Redesigning a nanobody against a DUF2188 protein

The target is a DUF2188 domain-containing protein from Pseudomonadaceae: MTLALKCIVKFDGAGFWTNTVKGKRASCTANDRTAAERLADRLFGEGKATVKQQSSEPGDRDKYIASRWLLTGEALLSGQEQSHA

The starting nanobody, numbered sequentially along its chain: QVQLVESGGGVVQPGRSLRLSCAASGSTSDVAFMGWYRQAPGKQRELVASIRISNGGTNYADSVKGRFTISRDNSKNTMYLQMNSLKPEDTAVYYCYAFDLSGLIGGYLKATFYWGQGTQVTVSS

The two are predicted to dock like this:
Amino acid sequence: MTLALKCIVKFDGAGFWTNTVKGKRASCTANDRTAAERLADRLFGEGKATVKQQSSEPGDRDKYIASRWLLTGEALLSGQEQSHA
Amino acid sequence: QVQLVESGGGVVQPGRSLRLSCAASGSTSDVAFMGWYRQAPGKQRELVASIRISNGGTNYADSVKGRFTISRDNSKNTMYLQMNSLKPEDTAVYYCYAFDLSGLIGGYLKATFYWGQGTQVTVSS
């Protein structure tokens, strides 16, 4: 089952941070796409999701929302695929 | 485009003070944060201090809290870093930065960092 989740990435003066999505959050000092990719890895498993930038919204600049992302991956209930068999 | 020029670096003895300046010019209306990073030989660049342009809110690395103060003069478009009680571990090239968050045609914001060329601070006996 394919699941799509959205996130935002803000800059706080020291680095980029995602909002919290399903209890998970991620950051990157220098790069907003990387922060979104790290969140996707935490939600779907390393390397198991894609990220696609979404259009910015009115007011994003004033809230320091640098970017918005769609995170897409396989939702195997509980959120993990550990294929050993 | 934003241009940044640092000044005020030098060689000082431990316990002394220096004041760094960063003059910003060009298209500064979308600059949301300014601040200082430093890089010591063999180390990654690290945040020293930042200031949010809209409200003057500041952030400091733990290693400099209580010793360094970031400030800004809005009328001169200049940012300062007052560095007191300097230690040998503060030795680094100090870079000022500006974080610009501007809109593009097509509905995406673009986060852009602008960097100065750096100014050397050396703290040694």

All structures and binding effects here are computed predictions, not measurements.

The first mutant is S102->R, at a CDR3 serine with no lasting target contact. The swap is predicted to leave binding about the same. Arginine finds no steady partner either, and the starting sequence remains the working design.

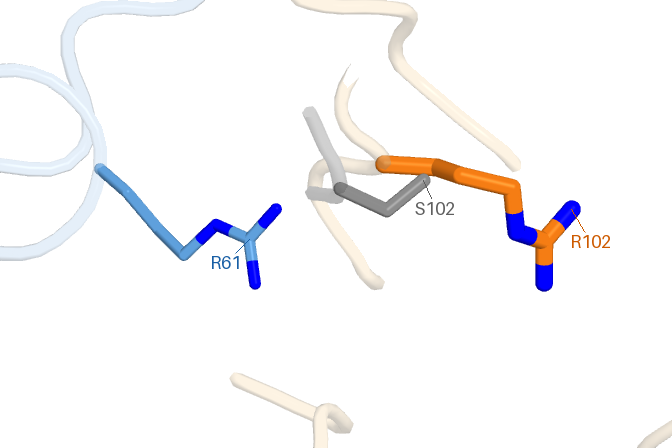
S102->R near the target's R61, with the old side chain gray, the new one orange and target residues blue. These views use one predicted model apiece and draw its polar contacts as dashes; only those that persist from model to model count as bonds in the text.

Next door, G103->S replaces a glycine that grazes the target's R61. The mutant is modelled as neither stronger nor weaker. Serine makes no lasting contact, so glycine stays.

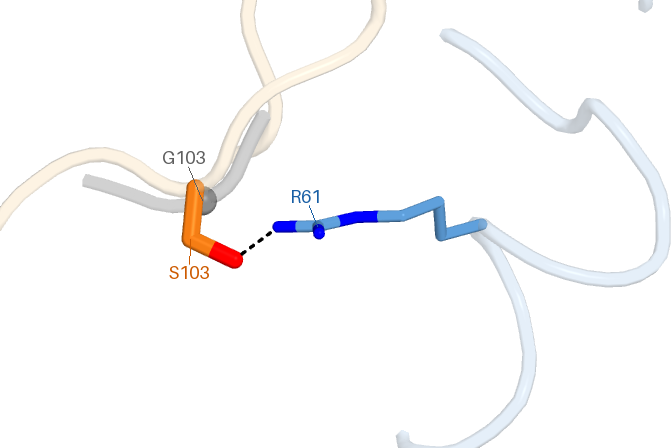
G103->S beside the target's R61.

L101->N changes a CDR3 leucine that rests against the target's R61, Y64 and A66 and hydrogen-bonds to R61 through its backbone. Predicted binding is sharply down, with no reliable bound structure. Polar asparagine is probably a poor substitute for leucine's greasy surface.

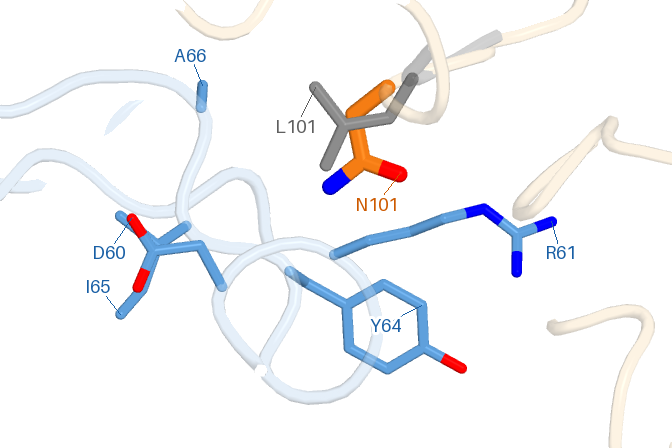
L101->N with target residues D60, R61, Y64, I65 and A66.

L109->P + F113->L alters CDR3 twice. L109 lies against the target's S56, D60 and R61, with a backbone hydrogen bond to S56, while F113 meets the target's F11 and F16. The pair gives a much weaker predicted binder that cannot be placed with confidence. Proline lacks a backbone NH and leucine lacks a ring, and either could matter.

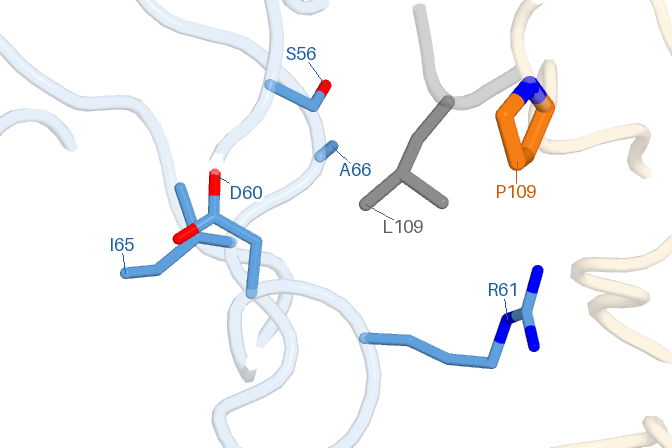
L109->P laid onto the earlier design's pose, with the target's S56, D60, R61, I65 and A66.

F99->V + F113->H replaces two CDR3 rings that both touch the target's F11 and F16. The mutant is computed to bind far more weakly, and its position is uncertain. A smaller side chain and a more polar one together probably undo the aromatic cluster.

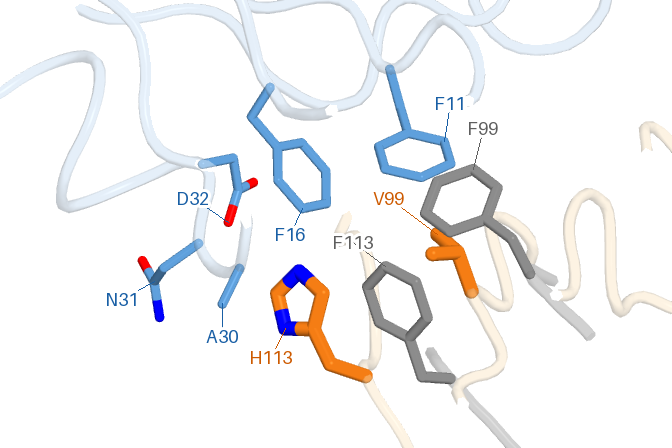
F99->V + F113->H around the target's F11, F16 and D32.

F99->Y changes just one of those rings. Predicted binding is up, and this becomes the working design. Tyrosine keeps the contacts with the target's F11 and F16, though they do not explain why its hydroxyl helps.

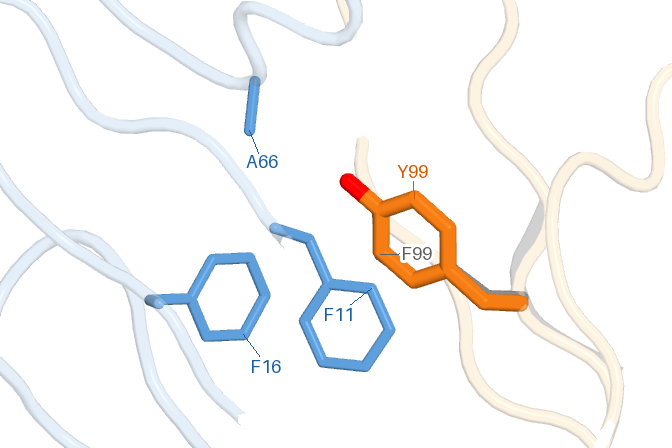
F99->Y with the target's F11, F16 and A66.

S50->G + F113->Y combines a replacement at F113 with one in CDR2, where S50 touches the target's G13 and hydrogen-bonds to its backbone. The expected result is a far weaker binder, with no dependable bound model. The cause could be the hydroxyl lost at 50, the one added at 113, or both.

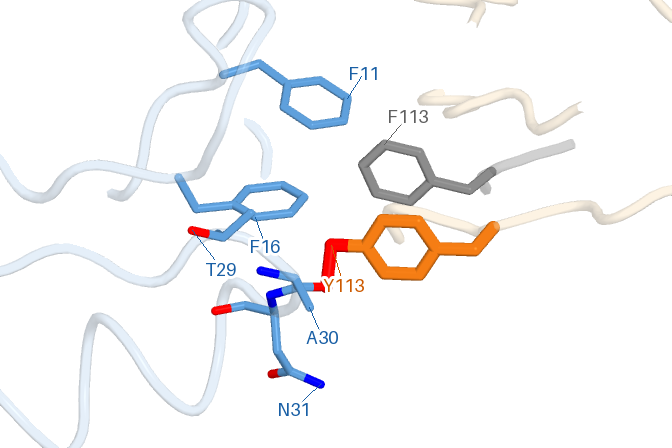
F113->Y near the target's F11, F16 and A30.

Y99->F + F113->R returns to the rings facing the target's F11 and F16. This mutant is modelled as much weaker, again without a trustworthy placement. Since the starting design already had F99, arginine is the likely culprit, bringing charge to a hydrophobic patch.

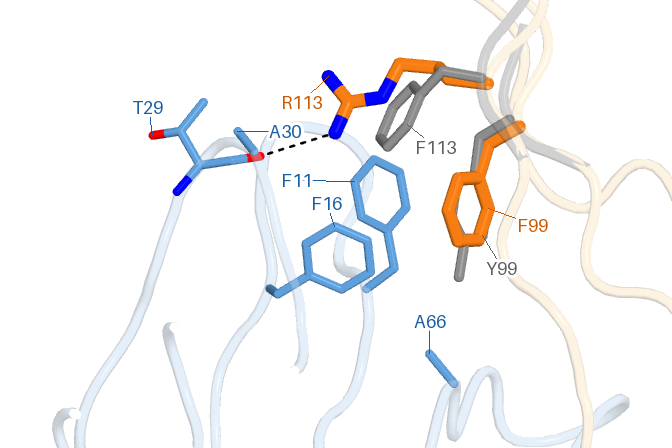
Y99->F + F113->R with the target's F11, F16 and A66.

In CDR1, F33->D replaces a ring that spans the target's F11, D12, G13 and Y64. Predicted binding falls steeply. Aspartate only brushes F11, G13 and Y64, although the binder's D30 and A32 gain backbone hydrogen bonds to the target's R61 and Y64. A short acid probably cannot cover this surface, and may be repelled by the target's D12.

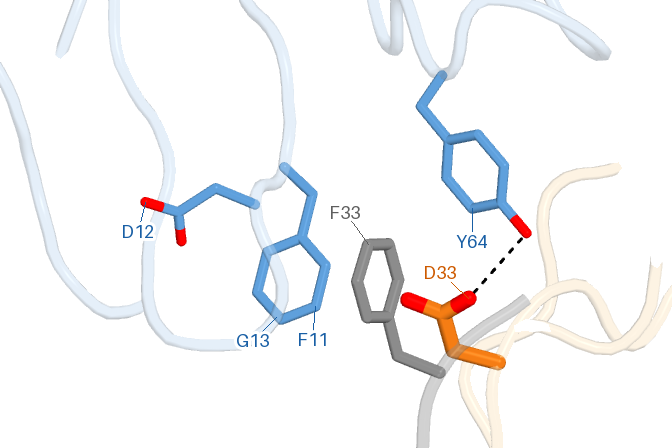
F33->D among the target's F11, D12, G13 and Y64.

A32->M lengthens the neighboring CDR1 residue, which touches the target's Y64. The swap yields a stronger predicted binder and is carried forward. Methionine reaches the target's R61 as well as Y64, plausibly burying surface that alanine leaves open. The binder's D30 also gains a backbone hydrogen bond to R61, and its R52 a hydrogen bond to Y64.

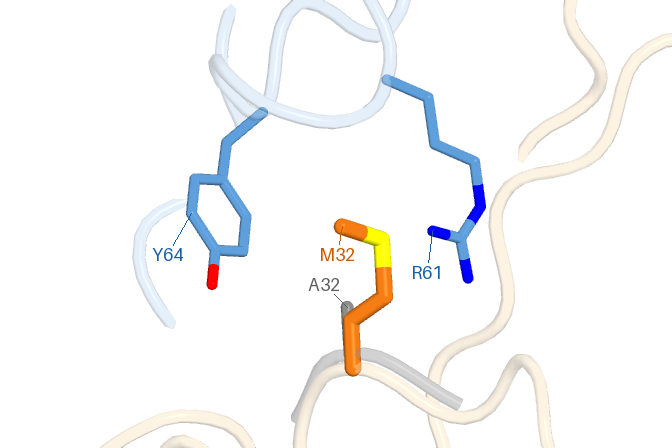
A32->M beside the target's R61 and Y64.

G107->K + A111->Y enlarges two CDR3 residues. G107 forms a backbone-to-backbone hydrogen bond with the target's S56, and A111 touches the target's F16. The mutant is computed to be the stronger binder and becomes the working design. K107 keeps the bond and leans on the target's S55, while Y111 keeps F16 and adds packing and a hydrogen bond with the target's D32. The binder's D30 loses its backbone bond to R61. The wider footprint probably helps, but the credit cannot be divided between the replacements.

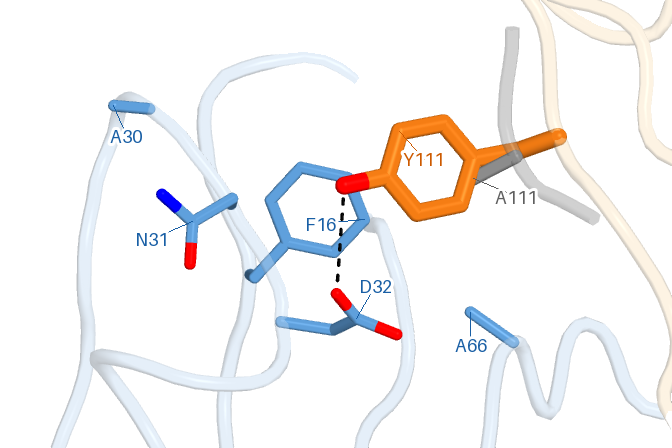
A111->Y near the target's F16, N31 and D32.

R52->E + L101->H changes a CDR2 arginine that touches and hydrogen-bonds to the target's Y64, plus the leucine against the target's R61, Y64 and A66. Predicted binding is far lower. E52 preserves both interactions with Y64, but H101 retains only A66, which the binder's Y111 now touches too. The losses point toward histidine, though the charge reversal may also contribute.

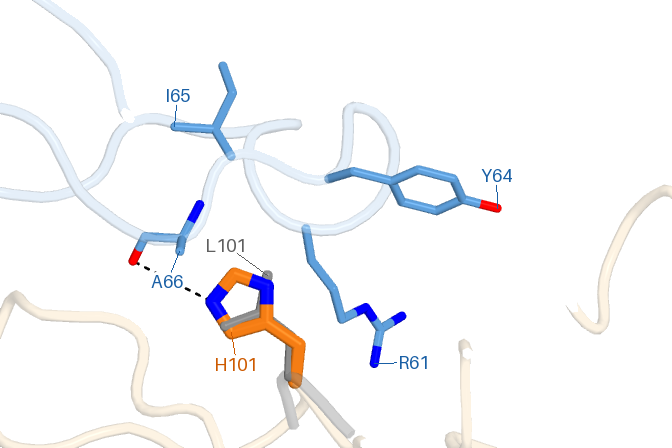
L101->H with the target's R61, Y64, I65 and A66.

Y97->A trims a CDR3 tyrosine that touches the target's F11 and hydrogen-bonds to the backbone of its G13. The swap should leave an about equally good binder, according to the prediction, and is not kept. Alanine loses both contacts, but new hydrogen bonds may compensate: the binder's N59 to the target's D12 backbone, and the binder's D30 backbone to the target's R61.

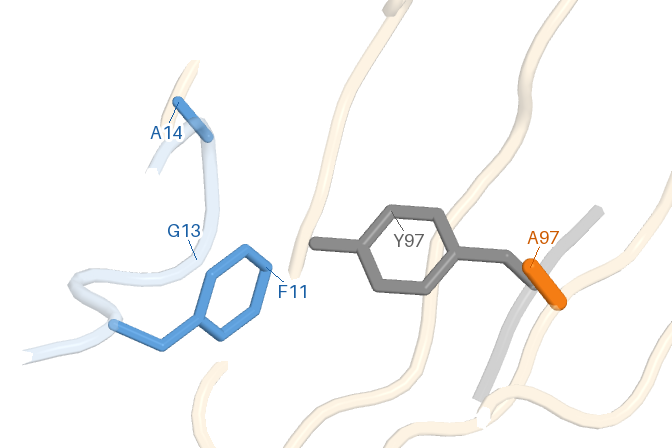
Y97->A near the target's F11, G13 and A14.

L101->I puts an isomer in place of the leucine against the target's R61, Y64 and A66. The mutant is modelled as weaker. Isoleucine keeps the packing and backbone bond with R61 but loses Y64 and A66, even as the binder's Y111 picks up A66 and its D30 regains the backbone bond to R61. Shape seems to matter here as well as greasiness, since isoleucine branches closer to the backbone.

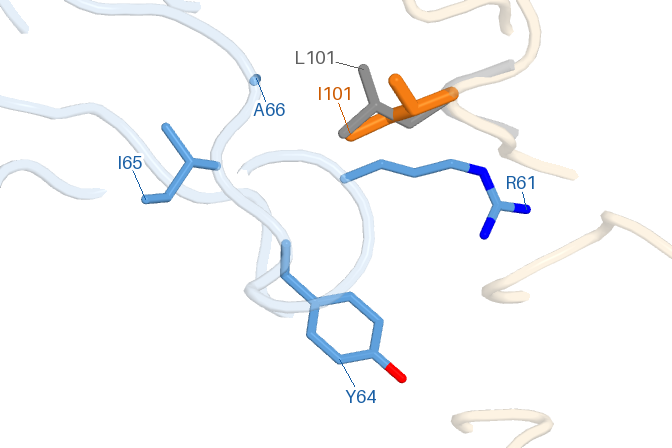
L101->I among the target's R61, Y64, I65 and A66.

S50->T adds a methyl group to the CDR2 serine bonded to the target's G13. Predicted binding is flat, so serine stays. Threonine's hydroxyl apparently does the same job, preserving the G13 contacts. Elsewhere the binder's D30 gains its backbone bond to the target's R61, and its L101 slips off the target's Y64.

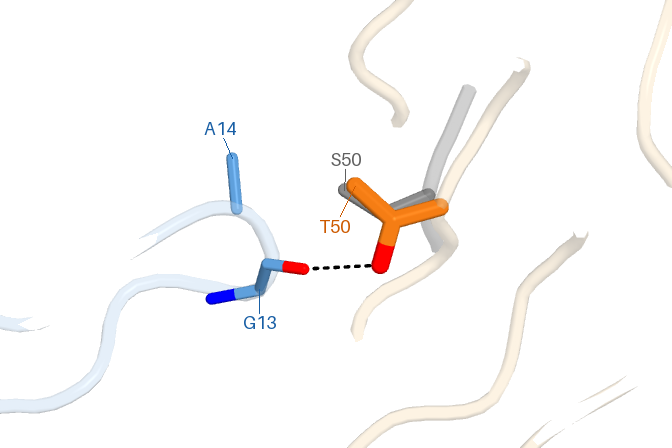
S50->T beside the target's G13 and A14.

L109->G removes the side chain lying against the target's S56, D60 and R61. This leaves a far weaker predicted binder. The backbone bond to S56 survives, but the packing disappears, and the binder's L101 loses its bond to R61 and its contact with the target's A66. L109 probably both covers the target and braces CDR3.

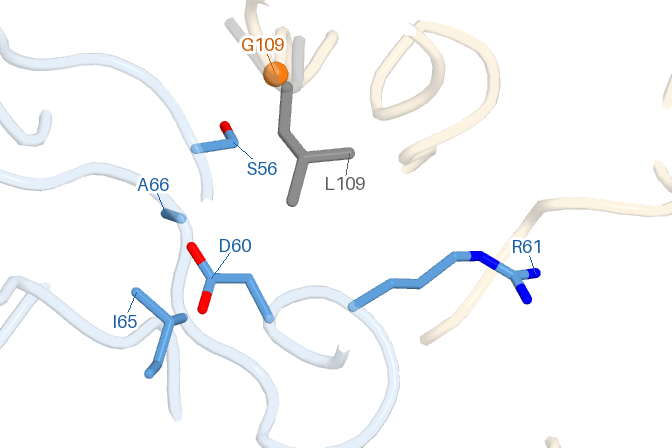
L109->G with the target's S56, D60, R61, I65 and A66.

Y108->R replaces a CDR3 ring lying along the target's Q53, Q54 and S55. The mutant is expected to be neither stronger nor weaker, and tyrosine stays. Arginine touches Q53 and hydrogen-bonds to its backbone, perhaps offsetting the lost contacts, including that of the binder's K107 with S55.

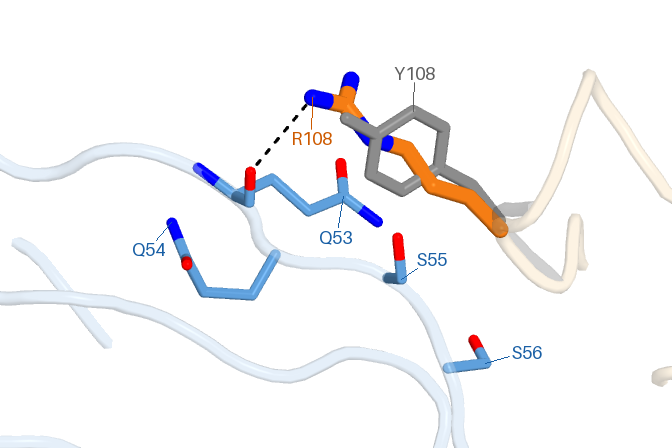
Y108->R along the target's Q53, Q54, S55 and S56.

The best design carries A32->M + F99->Y + G107->K + A111->Y. It is predicted to bind far better than the start, with a confidently modelled interface: QVQLVESGGGVVQPGRSLRLSCAASGSTSDVMFMGWYRQAPGKQRELVASIRISNGGTNYADSVKGRFTISRDNSKNTMYLQMNSLKPEDTAVYYCYAYDLSGLIGKYLKYTFYWGQGTQVTVSS

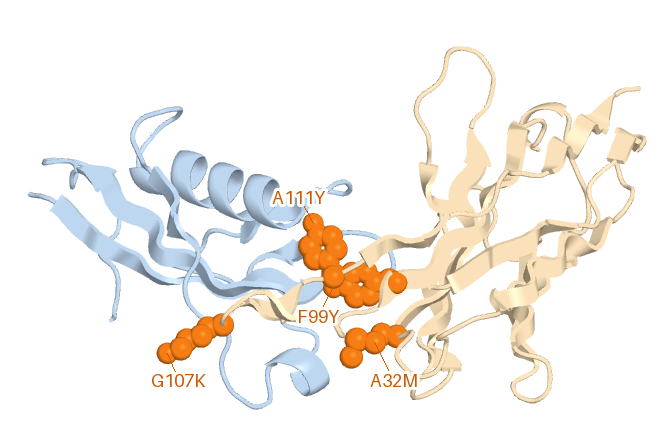
The final complex, with the target pale blue, the binder pale orange and the changed side chains as orange spheres.

For this target, the predictions favor aromatic cover over its F11 and F16, with tyrosine at binder position 99 and phenylalanine at 113. Every mutant that changed 113 fared much worse, though each carried a second replacement. Around the target's R61 and Y64, they favor hydrophobic side chains of the right shape: methionine at binder position 32, phenylalanine at 33, and leucine at 101 and 109. Lysine at 107 and tyrosine at 111 are favored as a pair, reaching the target's S55 and D32.

Binder positions 97, 102, 103 and 108 tolerate the replacements tried, and 50 accepts serine or threonine. The predictions argue against an acid at 33, polar or beta-branched residues at 101, charge at 113, and stripping the side chain from 109.